Mutations in a minibinder against a Rickettsia SnoaL-like domain-containing protein

Target, the SnoaL-like domain-containing protein: MNDKNLNTAVSYYTSMRAKKFKEMAACLHPNIHFIGPLSVMDGKESVVEAAKNFAMFFKNLTISEKFSSNDKVMLALEFDCPEPIGIFRGASLLSFNDGIISRIELFYDARPFVCLVKYVRR

Starting binder: HSEEQQKKIDKIAEKIDKLLEEMLRNPDPRVLFTTFRIIVKLAEVLKRADENDVSLEELDEIIEMLDEVIDAVRNKEYEKANKLVEDYLNQ

The predicted pose of the binder on its target:
């Protein structure tokens, strides 16, 4: 069970990195709940659309650490994004229903995104 | 560059600021990272414009696109906003 959930969590992010969006979407429960620093979403369609837009933004993604316990997986992530964002790090806490991702809580420092206007206004 | 070019550069910077403010006032992940993509791209364009490497026609096209995107975001027309940005980025 731990290996299945861990494999699914990794597949979600590696599929996102490869822009294999059908495979990415297959990892998600129809009623998935997403929590991030800038937004909360319900439903697979909305989460897939958001994930596609995010995948088009970063240049690369690295899974630096993987942890699983019971029905949860935590991934440490590193995203390589265009300047001025650059490299940013975060963590993803994933929960599962019958081996399908049913909840994602994403943790990252959102301040560089909020401050993008300062970069443009120079 | 000319005074006319500088006025368009300043207007674009102002509209980027407005777009980011609109997005952060009511964030929606269906358009959020598309908004960040266009902002990052336009920062690069404005740097090229400071180096006199962008035509007045291109600056005008950016202004028109930004007006449409801002309006779409305000009206929560996220598919429209995404398409406008994608069309610009793919030209």
């Amino acid at each position: 069970m731990n290996d299945k959930n861990l494999n699914t969590a990794v597949s979600y992010y590696t599929s996102m990195r490869a822009k294999k969006f059908k495979e990415m979407a297959a990892c998600l429960h129809p009623n998935i709940h997403f929590i991030g620093p800038l937004s909360v979403m319900d439903g697979k369609e909305s989460v897939v659309e958001a994930a596609k837009n995010f995948a088009m933004f970063f240049k690369n993604l690295t899974i630096s650490e993987k942890f699983s316990s019971n029905d949860k997986v935590m991934l440490a992530l590193e995203f390589d994004c265009p300047e001025p964002i650059g490299i940013f790090r975060g963590a993803s806490l994933l929960s599962f229903n019958d081996g399908i991702i049913s909840r994602i809580e994403l943790f990252y420092d959102a301040r560089p995104f909020v401050c993008l206007v300062k970069y443009v206004r120079r | 560059h000319s005074e006319e070019q500088q006025k368009k550069i300043d207007k674009i910077a102002e509209k980027i600021d407005k777009l980011l403010e609109e997005m952060l006032r009511n964030p929606d992940p269906r358009v959020l990272f598309t908004t960040f993509r266009i902002i990052v791209k336009l920062a690069e364009v404005l740097k090229r414009a400071d180096e006199n490497d962008v035509s007045l026609e291109e600056l005008d096209e950016i202004i028109e696109m930004l007006d449409e995107v801002i309006d779409a975001v305000r009206n929560k027309e996220y598919e429209k906003a995404n398409k406008l940005v994608e069309d610009y980025l793919n030209q």

All structures and binding outcomes described here were predicted by computation, and none was measured.

Step 1. The complex with the binder bearing I16F was predicted to be far looser than with the starting design. In helix 1, I16 had packed against target V120, whereas the variant could not be placed reliably on the target. A rigid aromatic ring may have been too bulky here. The starting sequence remained the working design.

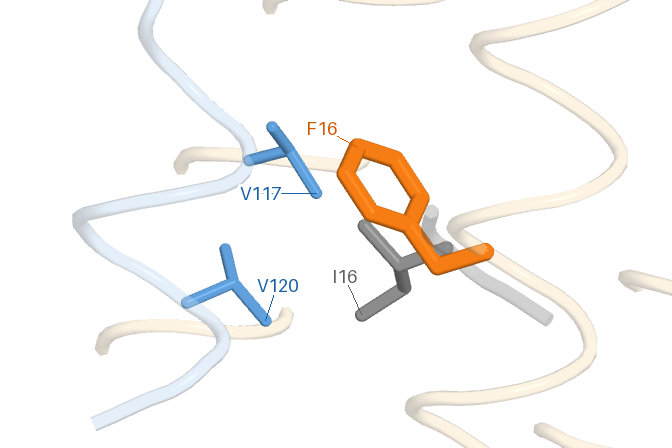
I16F laid onto the earlier pose near target V117 and V120, with the old side chain gray, the new one orange and target residues blue. Only one of the repeated predictions is pictured each time, with dashes for its possible hydrogen bonds; the description keeps to bonds found in a majority of the models.

Step 2. With V31Y on the binder, predicted affinity roughly matched that of the working design. Valine and tyrosine at this loop position both only grazed target N53, so the larger side chain found no firm partner. The mutation was set aside.

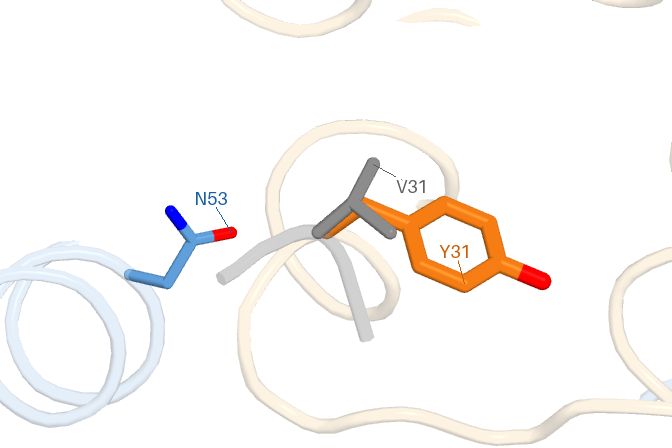
V31Y beside target N53.

Step 3. For A13W, the affinity prediction went up. A13 in helix 1 had made no stable contact, but tryptophan packed against target V117, V120 and R121. Covering the valines and the arginine's aliphatic stem with a broad ring probably outweighed the loss of the salt bridge from binder D17 to target R121. A13W entered the working design.

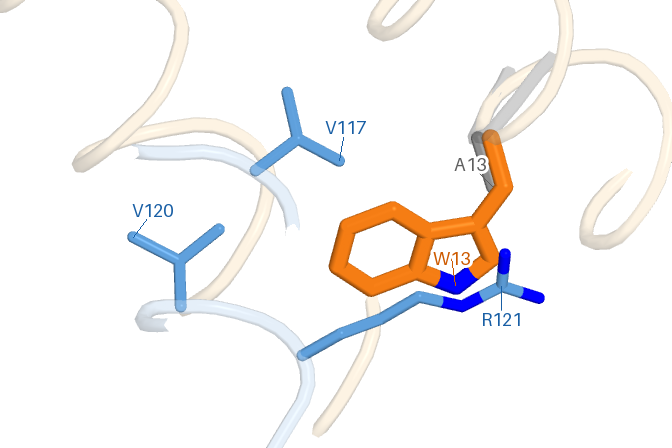
A13W with target V117, V120 and R121.

Step 4. The result for W13Q with N82M was a large deterioration in predicted binding. Q13 still touched target V120 and R121 but lost V117, while position 82 in helix 4 stayed at the fringe of target E49 and N53. Removing the ring was the likelier cause, although the mutations were not separated. Neither was kept.

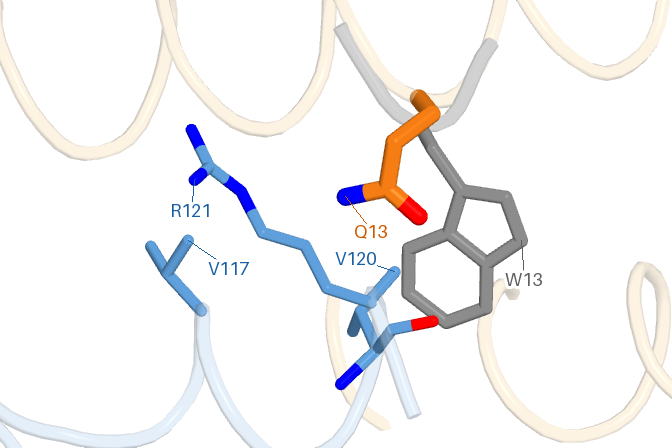
W13Q with target V117, V120 and R121.

Step 5. The complex bearing D17E was predicted to be about as tight as with the working design. Aspartate in helix 1 had only brushed target V117 and R121; the longer glutamate packed on the former and formed a salt bridge with the latter. These contacts brought no evident benefit, and D17 stayed.

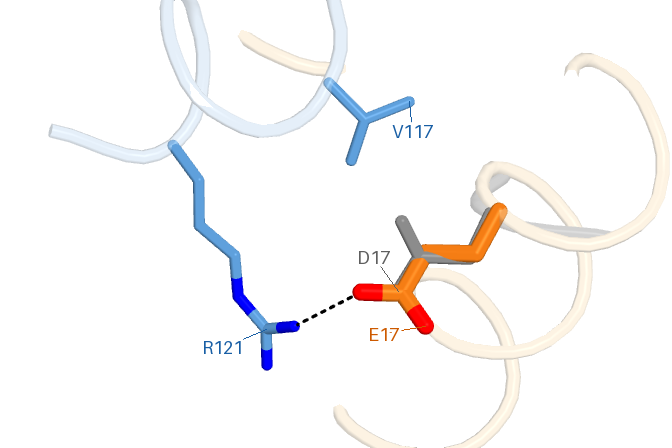
D17E with target V117 and R121.

Step 6. With F36K and R37H on the binder, predicted affinity fell sharply, and no dependable binding mode emerged. In helix 2, F36 had packed on target F57, F113 and L116, and R37 on target M56 and F57. A charge in this hydrophobic patch would plausibly be costly, though histidine may also have contributed. The pair was discarded.

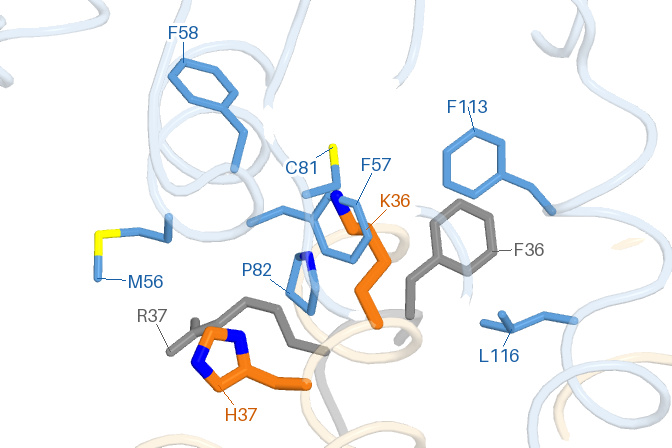
F36K and R37H laid onto the earlier pose near target M56, F57, F113 and L116.

Step 7. For F36W with R37N, the affinity prediction was far down, again without a reliable pose. Tryptophan kept position 36 aromatic but may have been too large for the space by target F57, F113 and L116. Alternatively, the short asparagine may have failed to replace arginine's packing on target M56 and F57. Both were dropped.

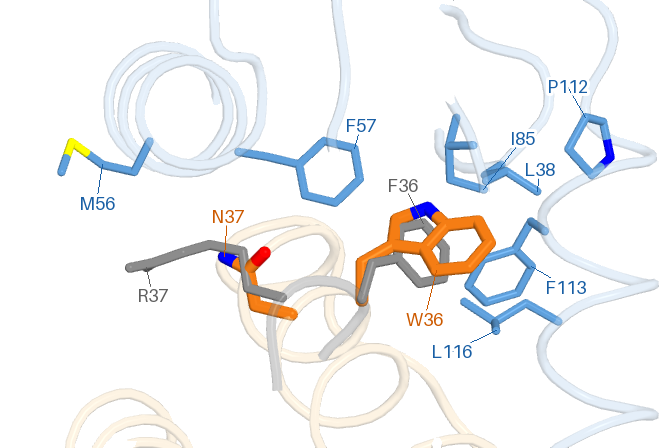
F36W and R37N near target M56, F57, F113 and L116.

Step 8. The result for F33I with K47E was much poorer predicted binding, with no trustworthy placement of the binder. Both positions lay in helix 2, where F33 had packed among target F54, F57 and F113, and K47 had scarcely reached target V120 and R122. Lost aromatic packing, a charge reversal near the arginine, or both could have been responsible. The working design was unchanged.

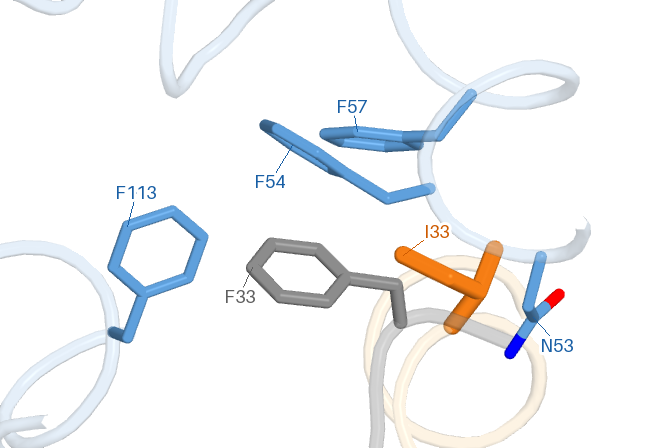
F33I near target N53, F54, F57 and F113.

Step 9. The complex bearing F33I and N82H was predicted to be looser than with the working design. I33 packed on target N53, F54 and F57 but no longer reached F113, and binder T34 lost its hydrogen bond to target N53. H82 remained peripheral. Both F33I variants thus suggested that this aromatic cluster preferred phenylalanine, though neither isolated the mutation. The pair was not retained.

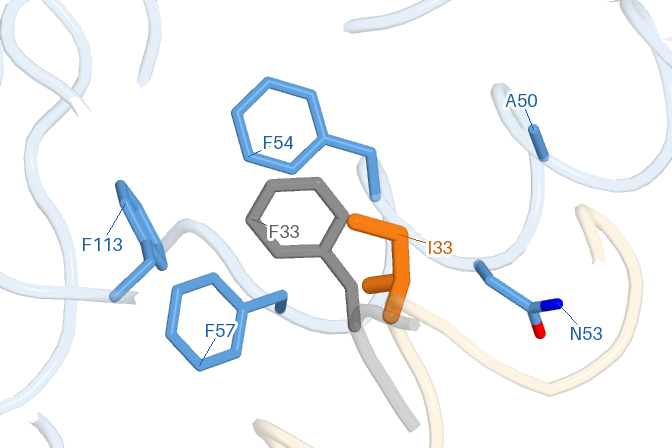
F33I with target N53, F54, F57 and F113.

Step 10. With L24F and V40I on the binder, predicted affinity increased. In helix 1, F24 kept the leucine's contact with target V114 and added L38 and F113. In helix 2, I40 kept the valine's contact with target L116 and added F57, P82 and P84. Binder N82 also gained a hydrogen bond to target N53. Either enlargement may have filled spare hydrophobic space, and both joined the working design.

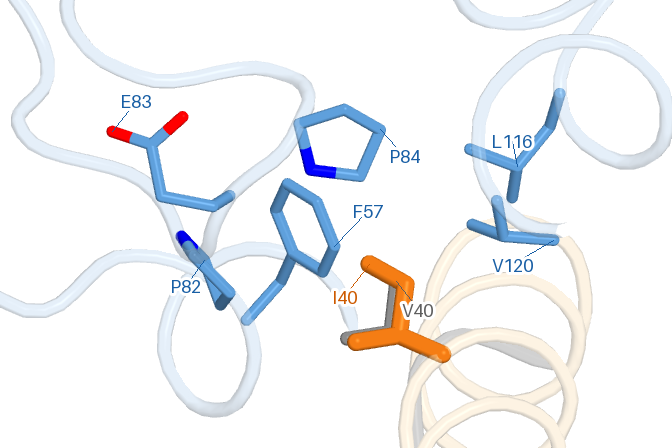
V40I with target F57, P82, P84 and L116.

Step 11. For I16M, the affinity prediction was essentially flat. Methionine packed on target V117, as isoleucine had in the working design. Its flexible chain may have fitted where the ring of step 1 did not, but it offered no advantage, and I16 was retained.

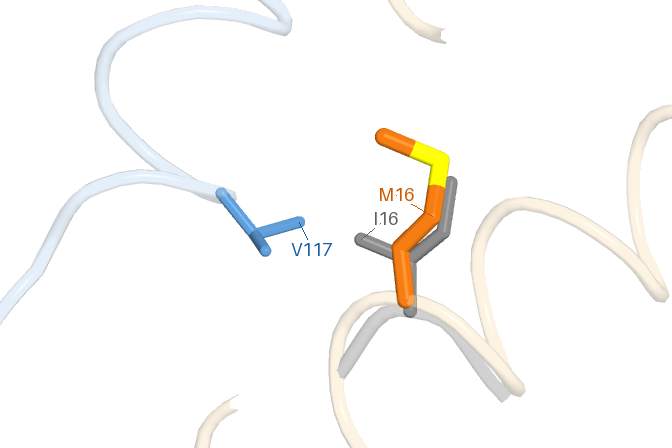
I16M beside target V117.

Step 12. The result for P29L was that predicted binding held about steady. Leucine preserved the loop proline's packing on target S39, M41 and A50 and added target F34, while binder R30 lost contact with target A50. The changes may have offset each other. P29 stayed.

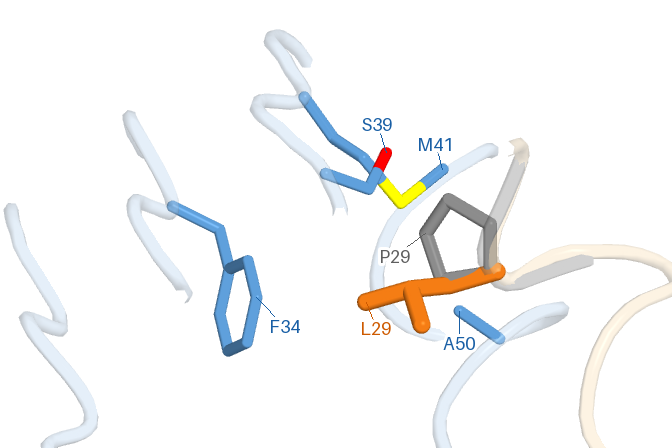
P29L with target F34, S39, M41 and A50.

Step 13. The complex bearing I39L was predicted to be looser than with the working design. Isoleucine in helix 2 had packed on target L116, and leucine reached V117 and V120 as well. However, binder W13 lost target V117, and binder F24 lost target L38 and F113. The differently branched side chain apparently gained contacts at the expense of these aromatic residues, and it was rejected.

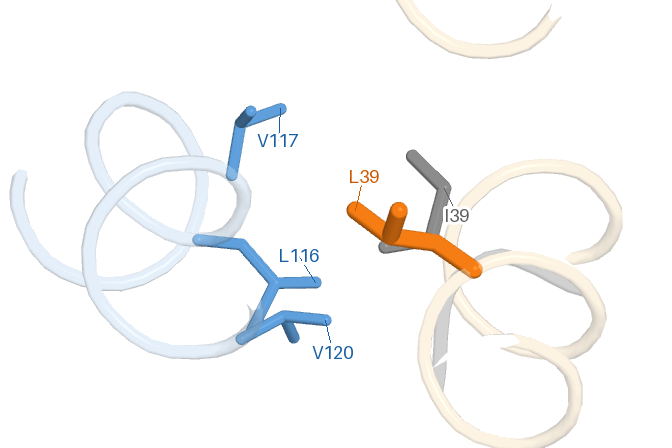
I39L with target L116, V117 and V120.

Step 14. With D17E and N82Q on the binder, predicted affinity rose. E17 packed on target V117, which aspartate had only skimmed. Q82 kept the asparagine's hydrogen bond to target N53 and formed another to E49, consistent with the longer reach of its amide. Since D17E alone had been neutral in step 5, glutamine was the likelier contributor, although the background had since changed. Both were carried forward.

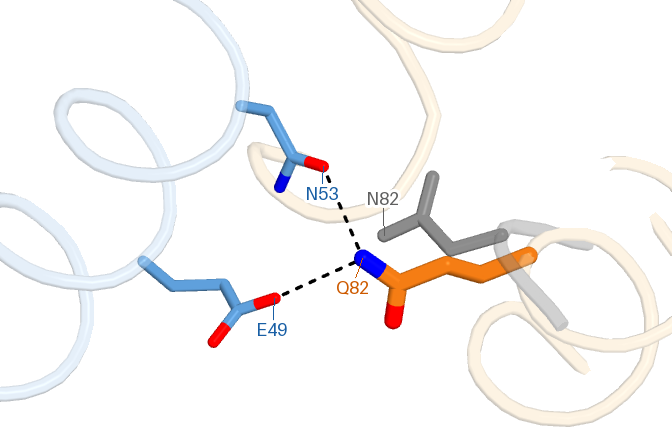
N82Q with target E49 and N53.

Step 15. For F36L, the affinity prediction went down. Leucine still packed on target F57, F113 and L116, but both it and binder L32 lost contact with target L38. The smaller side chain probably underfilled the patch, and F36 was kept.

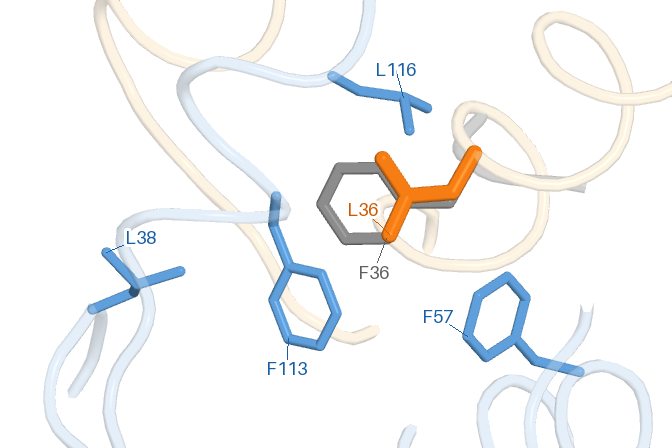
F36L with target L38, F57, F113 and L116.

Step 16. The result for V31Y was improved predicted binding. V31 had no persistent target contact, whereas Y31 hydrogen-bonded to target E49 and packed on E49 and N53. Binder D10 also gained a salt bridge to target R121. The mutation had been neutral in step 2, so intervening changes, perhaps N82Q at the same target residues, may have positioned the tyrosine to engage. It was retained.

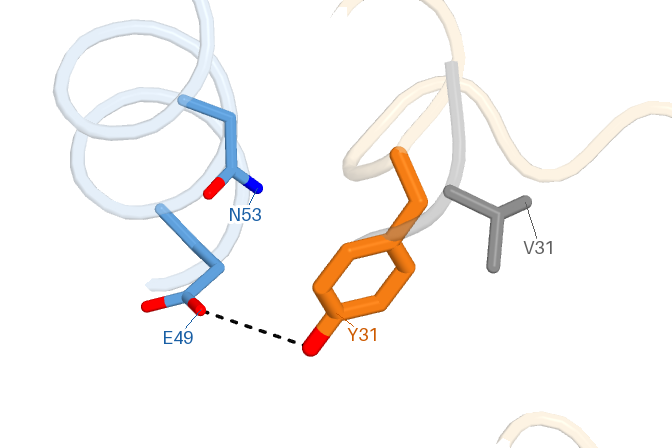
V31Y with target E49 and N53.

The best design overall combined A13W, D17E, L24F, V31Y, V40I and N82Q. It was predicted to bind far better than the starting design, with a confidently modelled interface.

Final binder: HSEEQQKKIDKIWEKIEKLLEEMFRNPDPRYLFTTFRIIIKLAEVLKRADENDVSLEELDEIIEMLDEVIDAVRNKEYEKAQKLVEDYLNQ

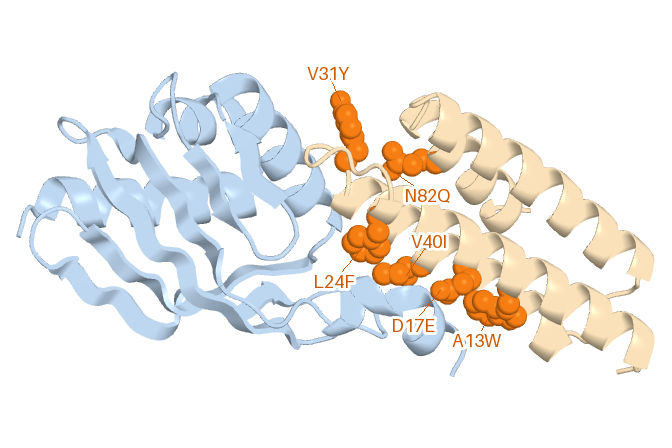
The final complex, with the target pale blue, the binder pale orange and side chains differing from the start shown as orange spheres.

The predictions favored closely fitted hydrophobic side chains over the target surface formed by L38, F54, F57, F113 and L116. Binder F33 and F36 were central there, flanked by L32, R37 and I39, and by F24 and I40, which were beneficial as a pair. Target V117, V120 and R121 favored a broad aromatic residue at binder position 13. The polar edge at target E49 and N53 favored hydrogen-bonding partners, including binder T34, the R30 backbone and, in the later background, Y31 and probably Q82.

The predictions argued against phenylalanine at binder position 16 and leucine at 36 or 39. Variants that replaced W13, F33 or R37, or put lysine or tryptophan at 36, also fared worse, though always with a second mutation present. Extra contacts at positions 17 and 29 were not sufficient by themselves, and added bulk appeared to help only where it left the existing aromatic packing intact.